# Side-chain replacements in a minibinder against a Eubacteriales pyridoxamine 5'-phosphate oxidase N-terminal domain-containing protein

The binder covers a surface of mixed character: a largely nonpolar stretch of strand and loop, a cluster of basic side chains, and a helix that presents hydrophobic residues beside a lysine. This surface belongs to the target, a pyridoxamine 5'-phosphate oxidase N-terminal domain-containing protein from Eubacteriales. The 81-residue minibinder meets it with three helices and a loop.

Target sequence: MNLMSKELNFIKENPMGFLATTDESGKPRVRGWGIMIDEENRIVFGTSNKKKVFRQLKANPHAEWIAMAKDYSTLRVSGDVVFEEDMQTKLNIIEKTPVIKKLYTGREDELEIFYLENIEYDWFEMKMEFQKK

Starting binder: GPLRFANLAELDAYLNELADRLLAAIKERFPDPDAEPAGEQKLIMQFISFQKMLRDIAERHGNGAFVVTDEQLEEFRRRYL

Predicted starting complex, target first:
């Protein structure tokens, strides 16, 4: 459930990657996605329930995130999607984050927070011959 | 140049104004709320990361007066922009 130190450091240095989902007809979908880490080093995602990705994750609650560093090392993180169901938790996030508050004031029920469970990691380190010099 | 804050109230006011500017930029650049543009996600993540950095620095100074140096700002730009 919690990330190891190596994966945490990679995410802190490379927080923008891509999130893969499966749509309602079984087709793969992918888009740019920023990964967030909470105070307990848990991976947290946020979206609006008006976006296609929300419907895809509700229909097929499996996702994979990938990012590549400048040295071509990559981290893949996959897992089962679990949505936050506690409205008070969502409201607290809104109140603590000015940009989220401004986006969702009057539309608080549109904010969806989700986590990954049963997480699997795949770390790939690219070693290039030119680095031997 | 460097950012200077006398207290948390000044930091909060700054972050609130920055959030207003970000929201205006998002509405102008990404007018379709149902689209999934990577640029919108990036802008929101940049704000959240910057807010966290500023609040971490404030906490290290006992939530009193503090300065965000040009070096810290440049490191943020390299990492997130």
């Amino acid at each position: 459930m919690n990330l190891m130190s190596k994966e945490l450091n990679f995410i802190k240095e490379n927080p923008m990657g891509f999130l893969a989902t499966t749509d309602e007809s079984g087709k793969p979908r992918v888009r740019g996605w920023g990964i967030m880490i909470d105070e307990e080093n848990r991976i947290v995602f946020g979206t609006s329930n008006k976006k296609k990705v929300f419907r895809q994750l509700k229909a097929n609650p499996h996702a994979e995130w990938i990012a590549m560093a400048k040295d071509y090392s990559t981290l893949r993180v996959s897992g089962d999607v679990v949505f936050e169901e506690d409205m008070q938790t969502k409201l607290n996030i809104i109140e603590k984050t000015p940009v989220i508050k401004k986006l969702y004031t009057g539309r608080e029920d549109e904010l969806e927070i989700f986590y990954l469970e049963n997480i699997e990691y795949d770390w790939f380190e690219m070693k290039m011959e030119f680095q031997k010099k | 140049g460097p950012l200077r804050f006398a207290n948390l109230a000044e930091l909060d006011a700054y972050l609130n104004e920055l959030a207003d500017r970000l929201l205006a930029a998002i509405k102008e650049r990404f007018p379709d709320p149902d689209a999934e543009p990577a640029g919108e996600q990036k802008l929101i993540m940049q704000f959240i990361s910057f807010q966290k950095m500023l609040r971490d620095i404030a906490e290290r100074h006992g939530n009193g007066a503090f300065v965000v140096t040009d070096e810290q700002l440049e490191e943020f730009r390299r990492r997130y922009l």

All structures and changes in binding described here are predictions, not measurements. Each round is compared with the baseline, the best design up to that point.

## Round 1: L23D and E36K

With L23D and E36K, predicted association with the target deteriorates. In the baseline, binder L23 lies against target K102 and L103, while binder E36 forms a salt bridge with target R31. The variant cannot be placed reliably, but either a charge in a nonpolar contact or a lysine facing basic residues could be responsible.

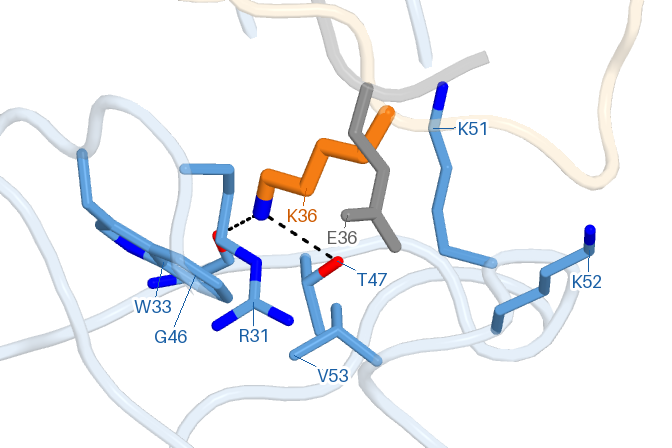
E36K with target R31, W33 and K51 to V53; the old side chain is gray, the new one orange and the target's residues blue. In every panel, a dashed line is a polar contact in that particular model; the discussion ignores those that don't recur across predictions.

## Round 2: I44V and F47W

The I44V/F47W variant's predicted grip is about as tight as before. Binder I44 ordinarily meets target L103, and binder F47 covers target P98 and V99. Both replacements remain hydrophobic, which may explain the tolerance, although their arrangement is uncertain. Neither is kept.

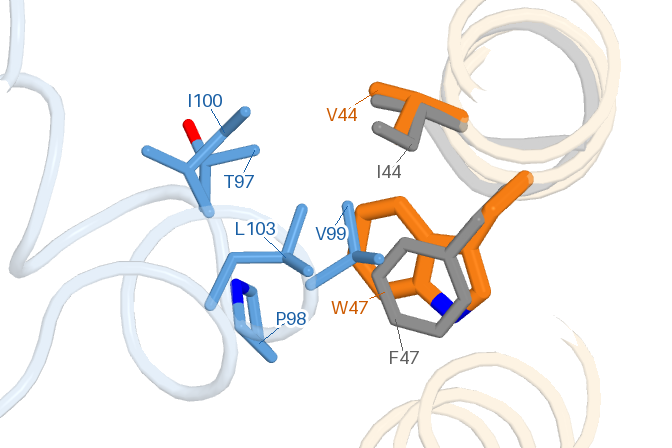
F47W and I44V with target T97 to I100 and L103.

## Round 3: P33Y and R79D

The computed outcome of P33Y and R79D is a less stable complex. The backbone of binder P33 originally hydrogen-bonds to target K51, and binder R79 grazes target K12 and E13. Losing proline could loosen the loop, or aspartate could repel E13; no dependable structure distinguishes these possibilities.

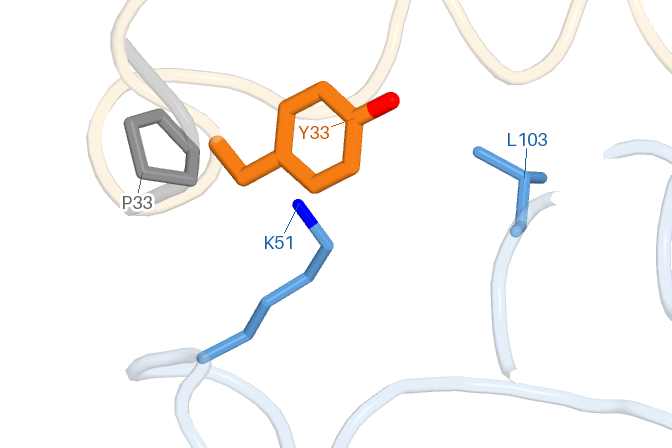
P33Y with target K51 and L103.

## Round 4: A19D

With A19D, modelled association worsens. Binder A19 nestles against target P98, V99 and K102. The new contacts are unresolved, but burying a carboxylate here probably costs more than the nearby lysine can repay.

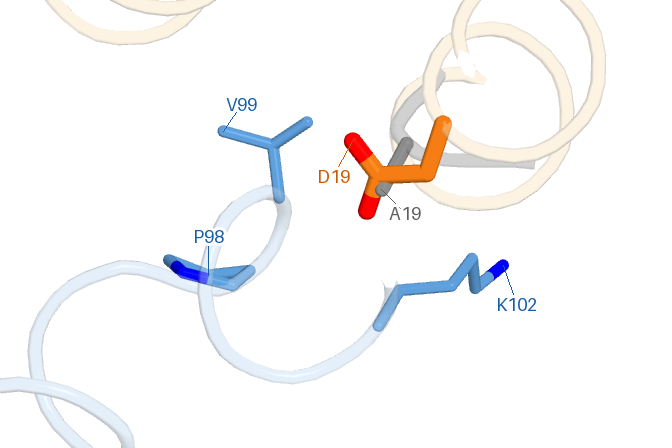
A19D with target P98, V99 and K102.

## Round 5: A19E and I48Y

The A19E/I48Y variant is predicted to grip more loosely. A longer acid now occupies the alanine's site, and a bulky ring replaces binder I48, which rests on target T97. The pose is uncertain, and either replacement could be at fault.

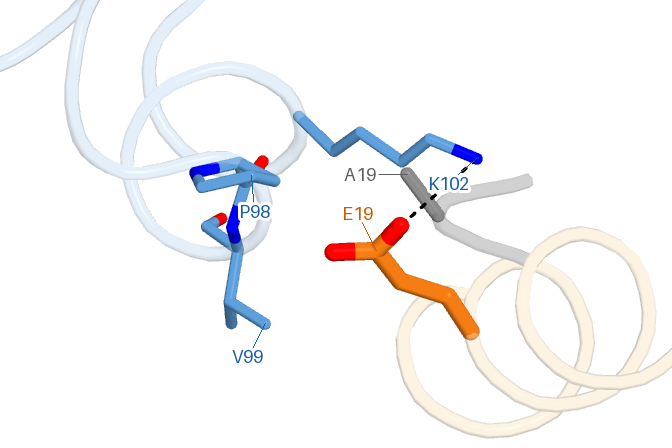
A19E with target P98, V99 and K102.

## Round 6: A19Y

A19Y is computed to destabilize the complex, again without a trustworthy pose. Tyrosine is uncharged, so charge alone cannot account for the results at binder position 19. All three replacements are larger than alanine, suggesting little room against target P98 and V99.

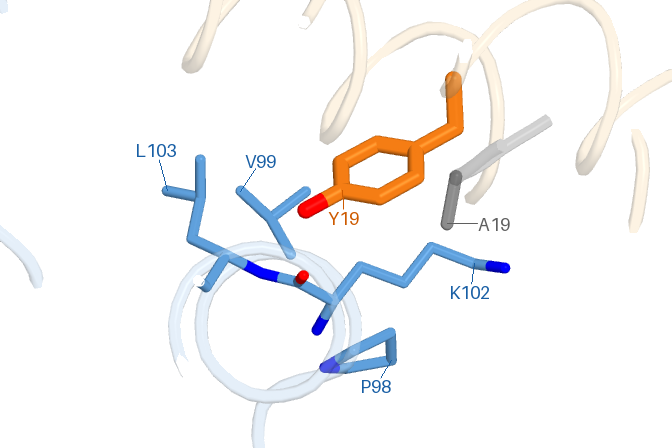
A19Y with target P98, V99, K102 and L103.

## Round 7: A35Q

With A35Q, predicted association seems to hold. The backbone hydrogen bond from binder A35 to target K51 disappears, and glutamine finds no lasting partner. Elsewhere, binder Q51 gains contact with target P98 as binder I44 leaves target L103. These shifts may roughly cancel, and the starting design remains the baseline.

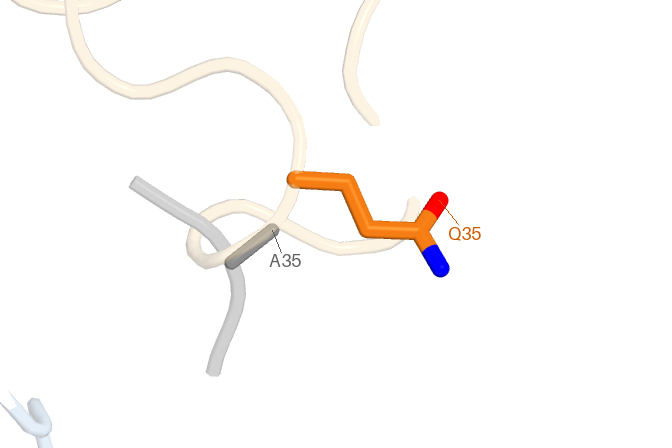
A35Q, with no target residue near enough to draw.

## Round 8: D20E and E36D

The D20E/E36D variant's modelled grip is looser than before. In the baseline, binder D20 pairs with target K102, while binder E36 reaches both target R31 and the backbone of target V53. Both charges are preserved, so side-chain length probably matters at one site or both, though the new geometry is undetermined.

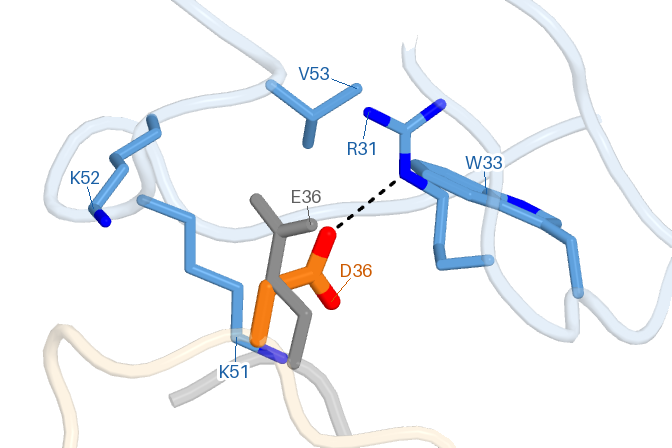
E36D with target R31, W33 and K51 to V53.

## Round 9: N16D and L22Y

Together, N16D and L22Y are predicted to stabilize the complex. The hydrogen bond from binder N16 to target K102 becomes a salt bridge, giving that lysine an acidic partner alongside binder D20. Binder Y22 only brushes target V99, against which leucine was packed. Binder Q41 also gains a hydrogen bond to the backbone of target G34, while binder I44 loses target L103. The added charge pair is a plausible cause, but it is not tested alone. Both replacements enter the baseline.

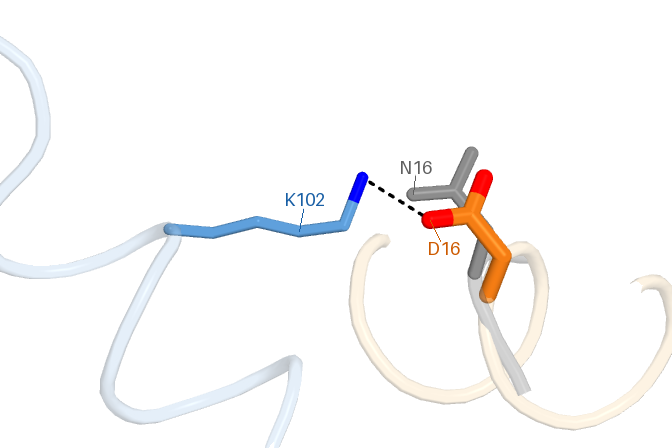
N16D with target K102.

## Round 10: A38L and Q51T

With A38L and Q51T, computed association deteriorates sharply, and no reliable pose emerges. Binder A38 sits on target G32, where leucine may not fit. Binder Q51 hydrogen-bonds to the backbone of target K96, which the shorter threonine may not reach.

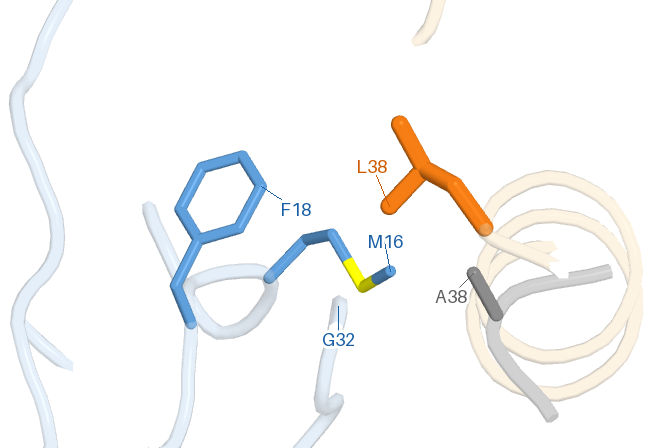
A38L with target M16, F18 and G32.

## Round 11: Q41V and F47L

The Q41V/F47L variant's predicted grip is far looser. Binder Q41 lies against target W33 and bonds to the backbone of target G34, a bond that valine's side chain cannot make. Leucine also offers target P98 and V99 less surface than binder F47 does. With the variant's placement unsettled, both explanations are tentative.

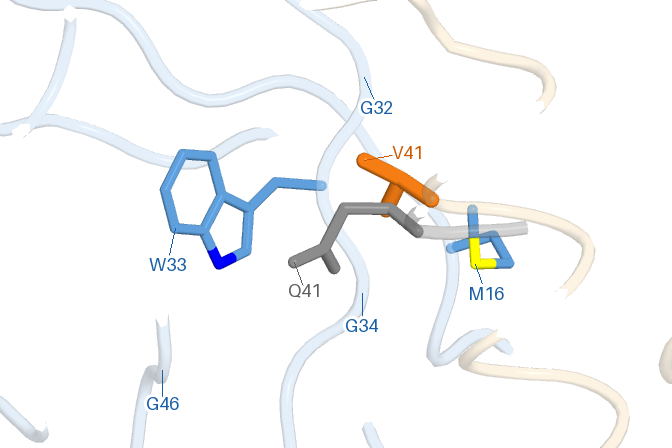
Q41V with target M16, W33 and G34.

## Round 12: P33K

P33K leaves the predicted stability of the complex essentially unchanged. Binder P33 only skims target K51 in this baseline, whereas lysine makes a backbone hydrogen bond to it. Binder Q41 gains a bond to the backbone of target G46, and binder R79 settles against target E13. Repulsion between the new lysine and nearby target R107 may offset these gains. Proline stays.

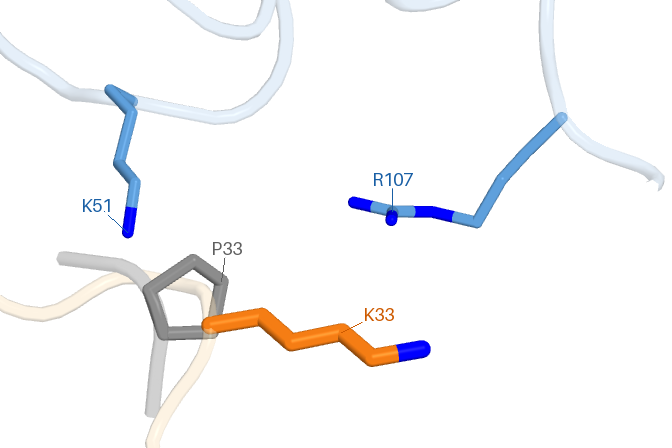
P33K with target K51 and R107.

## Round 13: K52R

With K52R in the binder, modelled association improves. The lysine has no persistent target contact, but arginine lies against target K12, and binder Q41 picks up target M16. Since arginine and K12 are both positive, the benefit presumably comes from packing. R52 is carried forward.

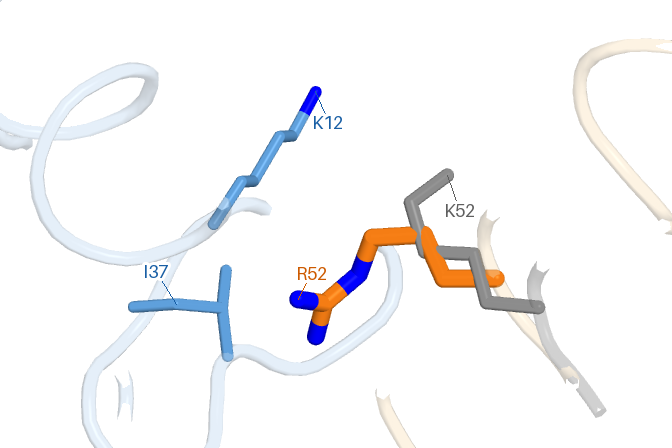
Binder K52R with target K12 and I37.

## Round 14: I44K and F47Y

The I44K/F47Y variant's computed grip is much looser than before. Binder I44 now rests on target I100, and binder F47 on target P98 and V99. Bringing a charge and a hydroxyl into this nonpolar patch probably incurs a desolvation cost, although there is no credible pose to confirm it.

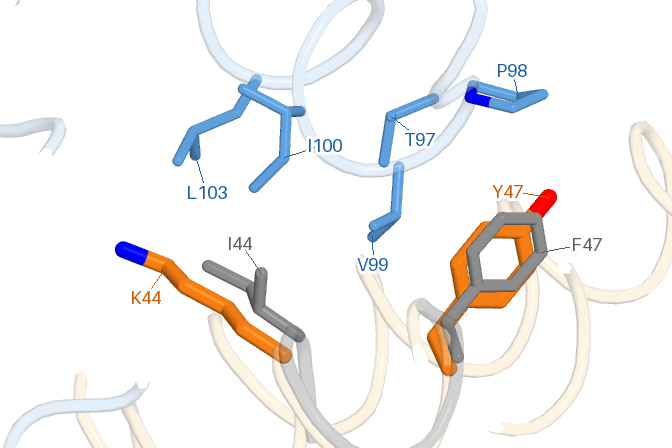
F47Y and I44K with target T97 to I100 and L103.

## Round 15: D34E and T69S

The predicted outcome of D34E and T69S is a more stable complex. Binder D34 scarcely reaches target K51, whereas the longer glutamate lies against target K50. Binder P33 and A35 regain backbone hydrogen bonds to target K51, and binder E36 packs against target R31, although binder M45 loses target M16. Binder position 69 makes no steady contact in either form, so a better seated loop is the likelier, though unproven, explanation. Both replacements are kept.

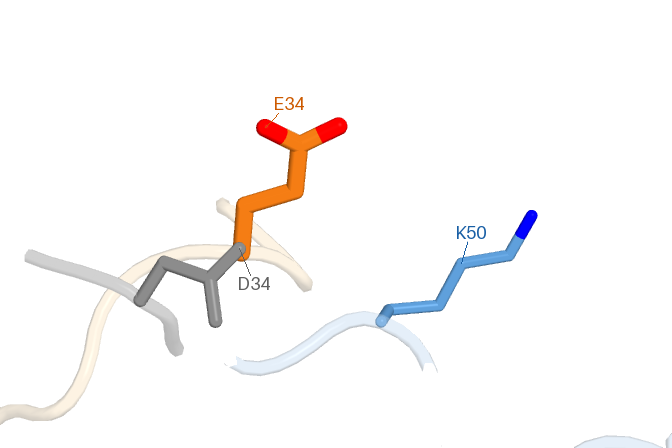
D34E with target K50, the old binder superimposed on the new pose.

## Round 16: E34D and F47K

With E34D and F47K, predicted association falls steeply. Binder residue 34 loses target K50, and binder E36 loses its packing against target R31 and K51. Lysine at binder position 47 retains target V99 but gives up P98. New contacts elsewhere, including binder Y22 and I48 with target V99, apparently do not compensate. Placing a charge on the hydrophobic patch probably adds to the cost of reverting the loop.

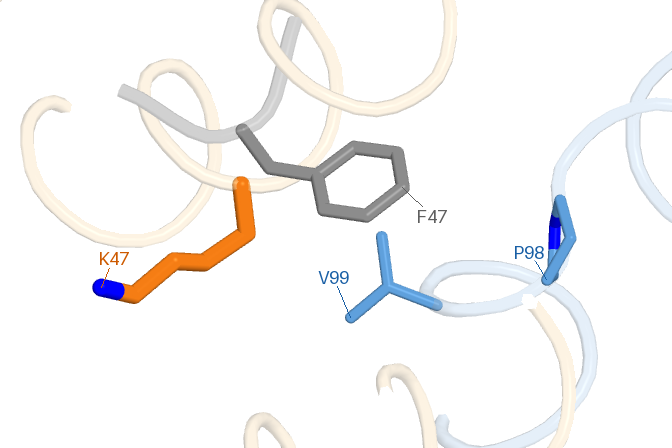
F47K with target P98 and V99.

## Round 17: L23A

The L23A variant's modelled grip is tighter than before. Alanine keeps the leucine's contacts with target K102 and L103, while binder I26 and K27 now also reach L103 and binder M45 recovers target M16. The smaller side chain may let the binder's first helix settle closer. A23 joins the baseline.

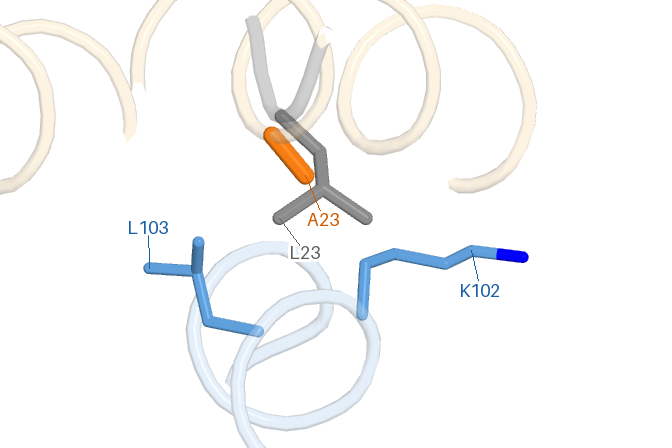
L23A with target K102 and L103.

## Round 18: R52M

R52M is predicted to destabilize the complex. Binder R52 has only glancing contact with target K12 and I37 in this baseline, and methionine packs against K12, so the local contacts do not explain the decline. The cost may be indirect, since binder Y80 loses both its hydrogen bond to the backbone of target K12 and its contact with target E13. Arginine is retained.

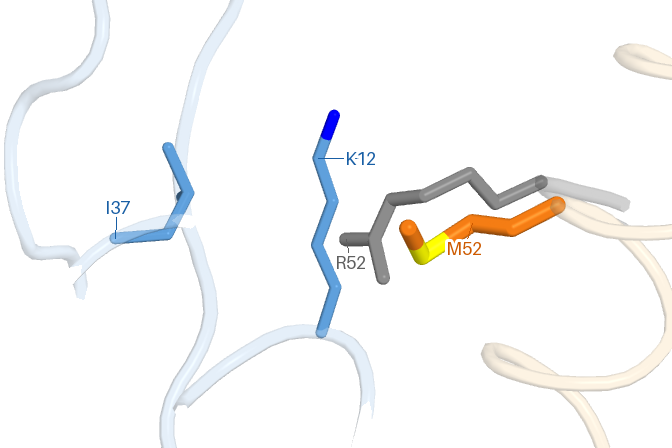
R52M with target K12 and I37.

## The design carrying N16D, L22Y, L23A, D34E, K52R and T69S

The best design overall is that of round 17. Its predicted binding is far better than that of the start, and its interface is modelled with confidence.

Final binder: GPLRFANLAELDAYLDELADRYAAAIKERFPDPEAEPAGEQKLIMQFISFQRMLRDIAERHGNGAFVVSDEQLEEFRRRYL

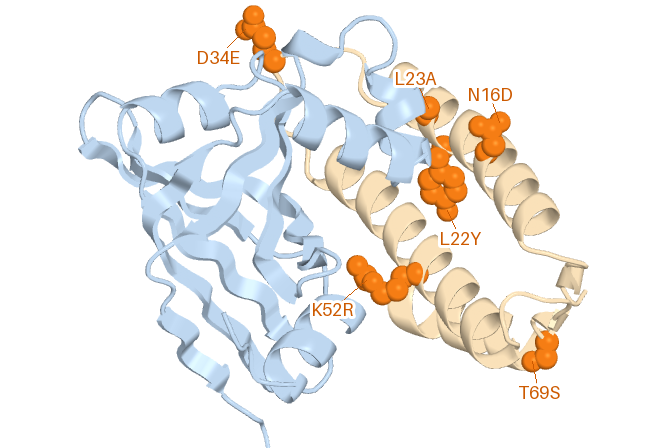
The whole final complex, with the target pale blue, the binder pale orange and side chains that differ from the start as orange spheres.

Against the target helix bearing P98 to L103, the predictions favor alanines at binder positions 19 and 23, acids at 16 and 20 to pair with target K102, and hydrophobic residues at binder positions 44, 47 and 48. An aromatic ring without a hydroxyl appears to suit position 47, although every replacement there has a companion.

At the target's basic cluster, they favor glutamates at binder positions 34 and 36, in a loop whose backbone bonds to target K51. Binder E40, never varied, pairs with that same lysine. Along the target strand, the favored design keeps a small binder A38, a hydrogen-bonding Q41 and a nonpolar M45. Binder Q51 and Y80 bond to the target backbone, and arginine is preferred to lysine or methionine at binder position 52.

The predictions disfavor larger residues at binder position 19. On the less direct evidence of paired replacements, they also disfavor charges at 23, 44 or 47, bulk at 38, a shortened or charge-reversed residue at 36, and loss of the glutamines at 41 and 51.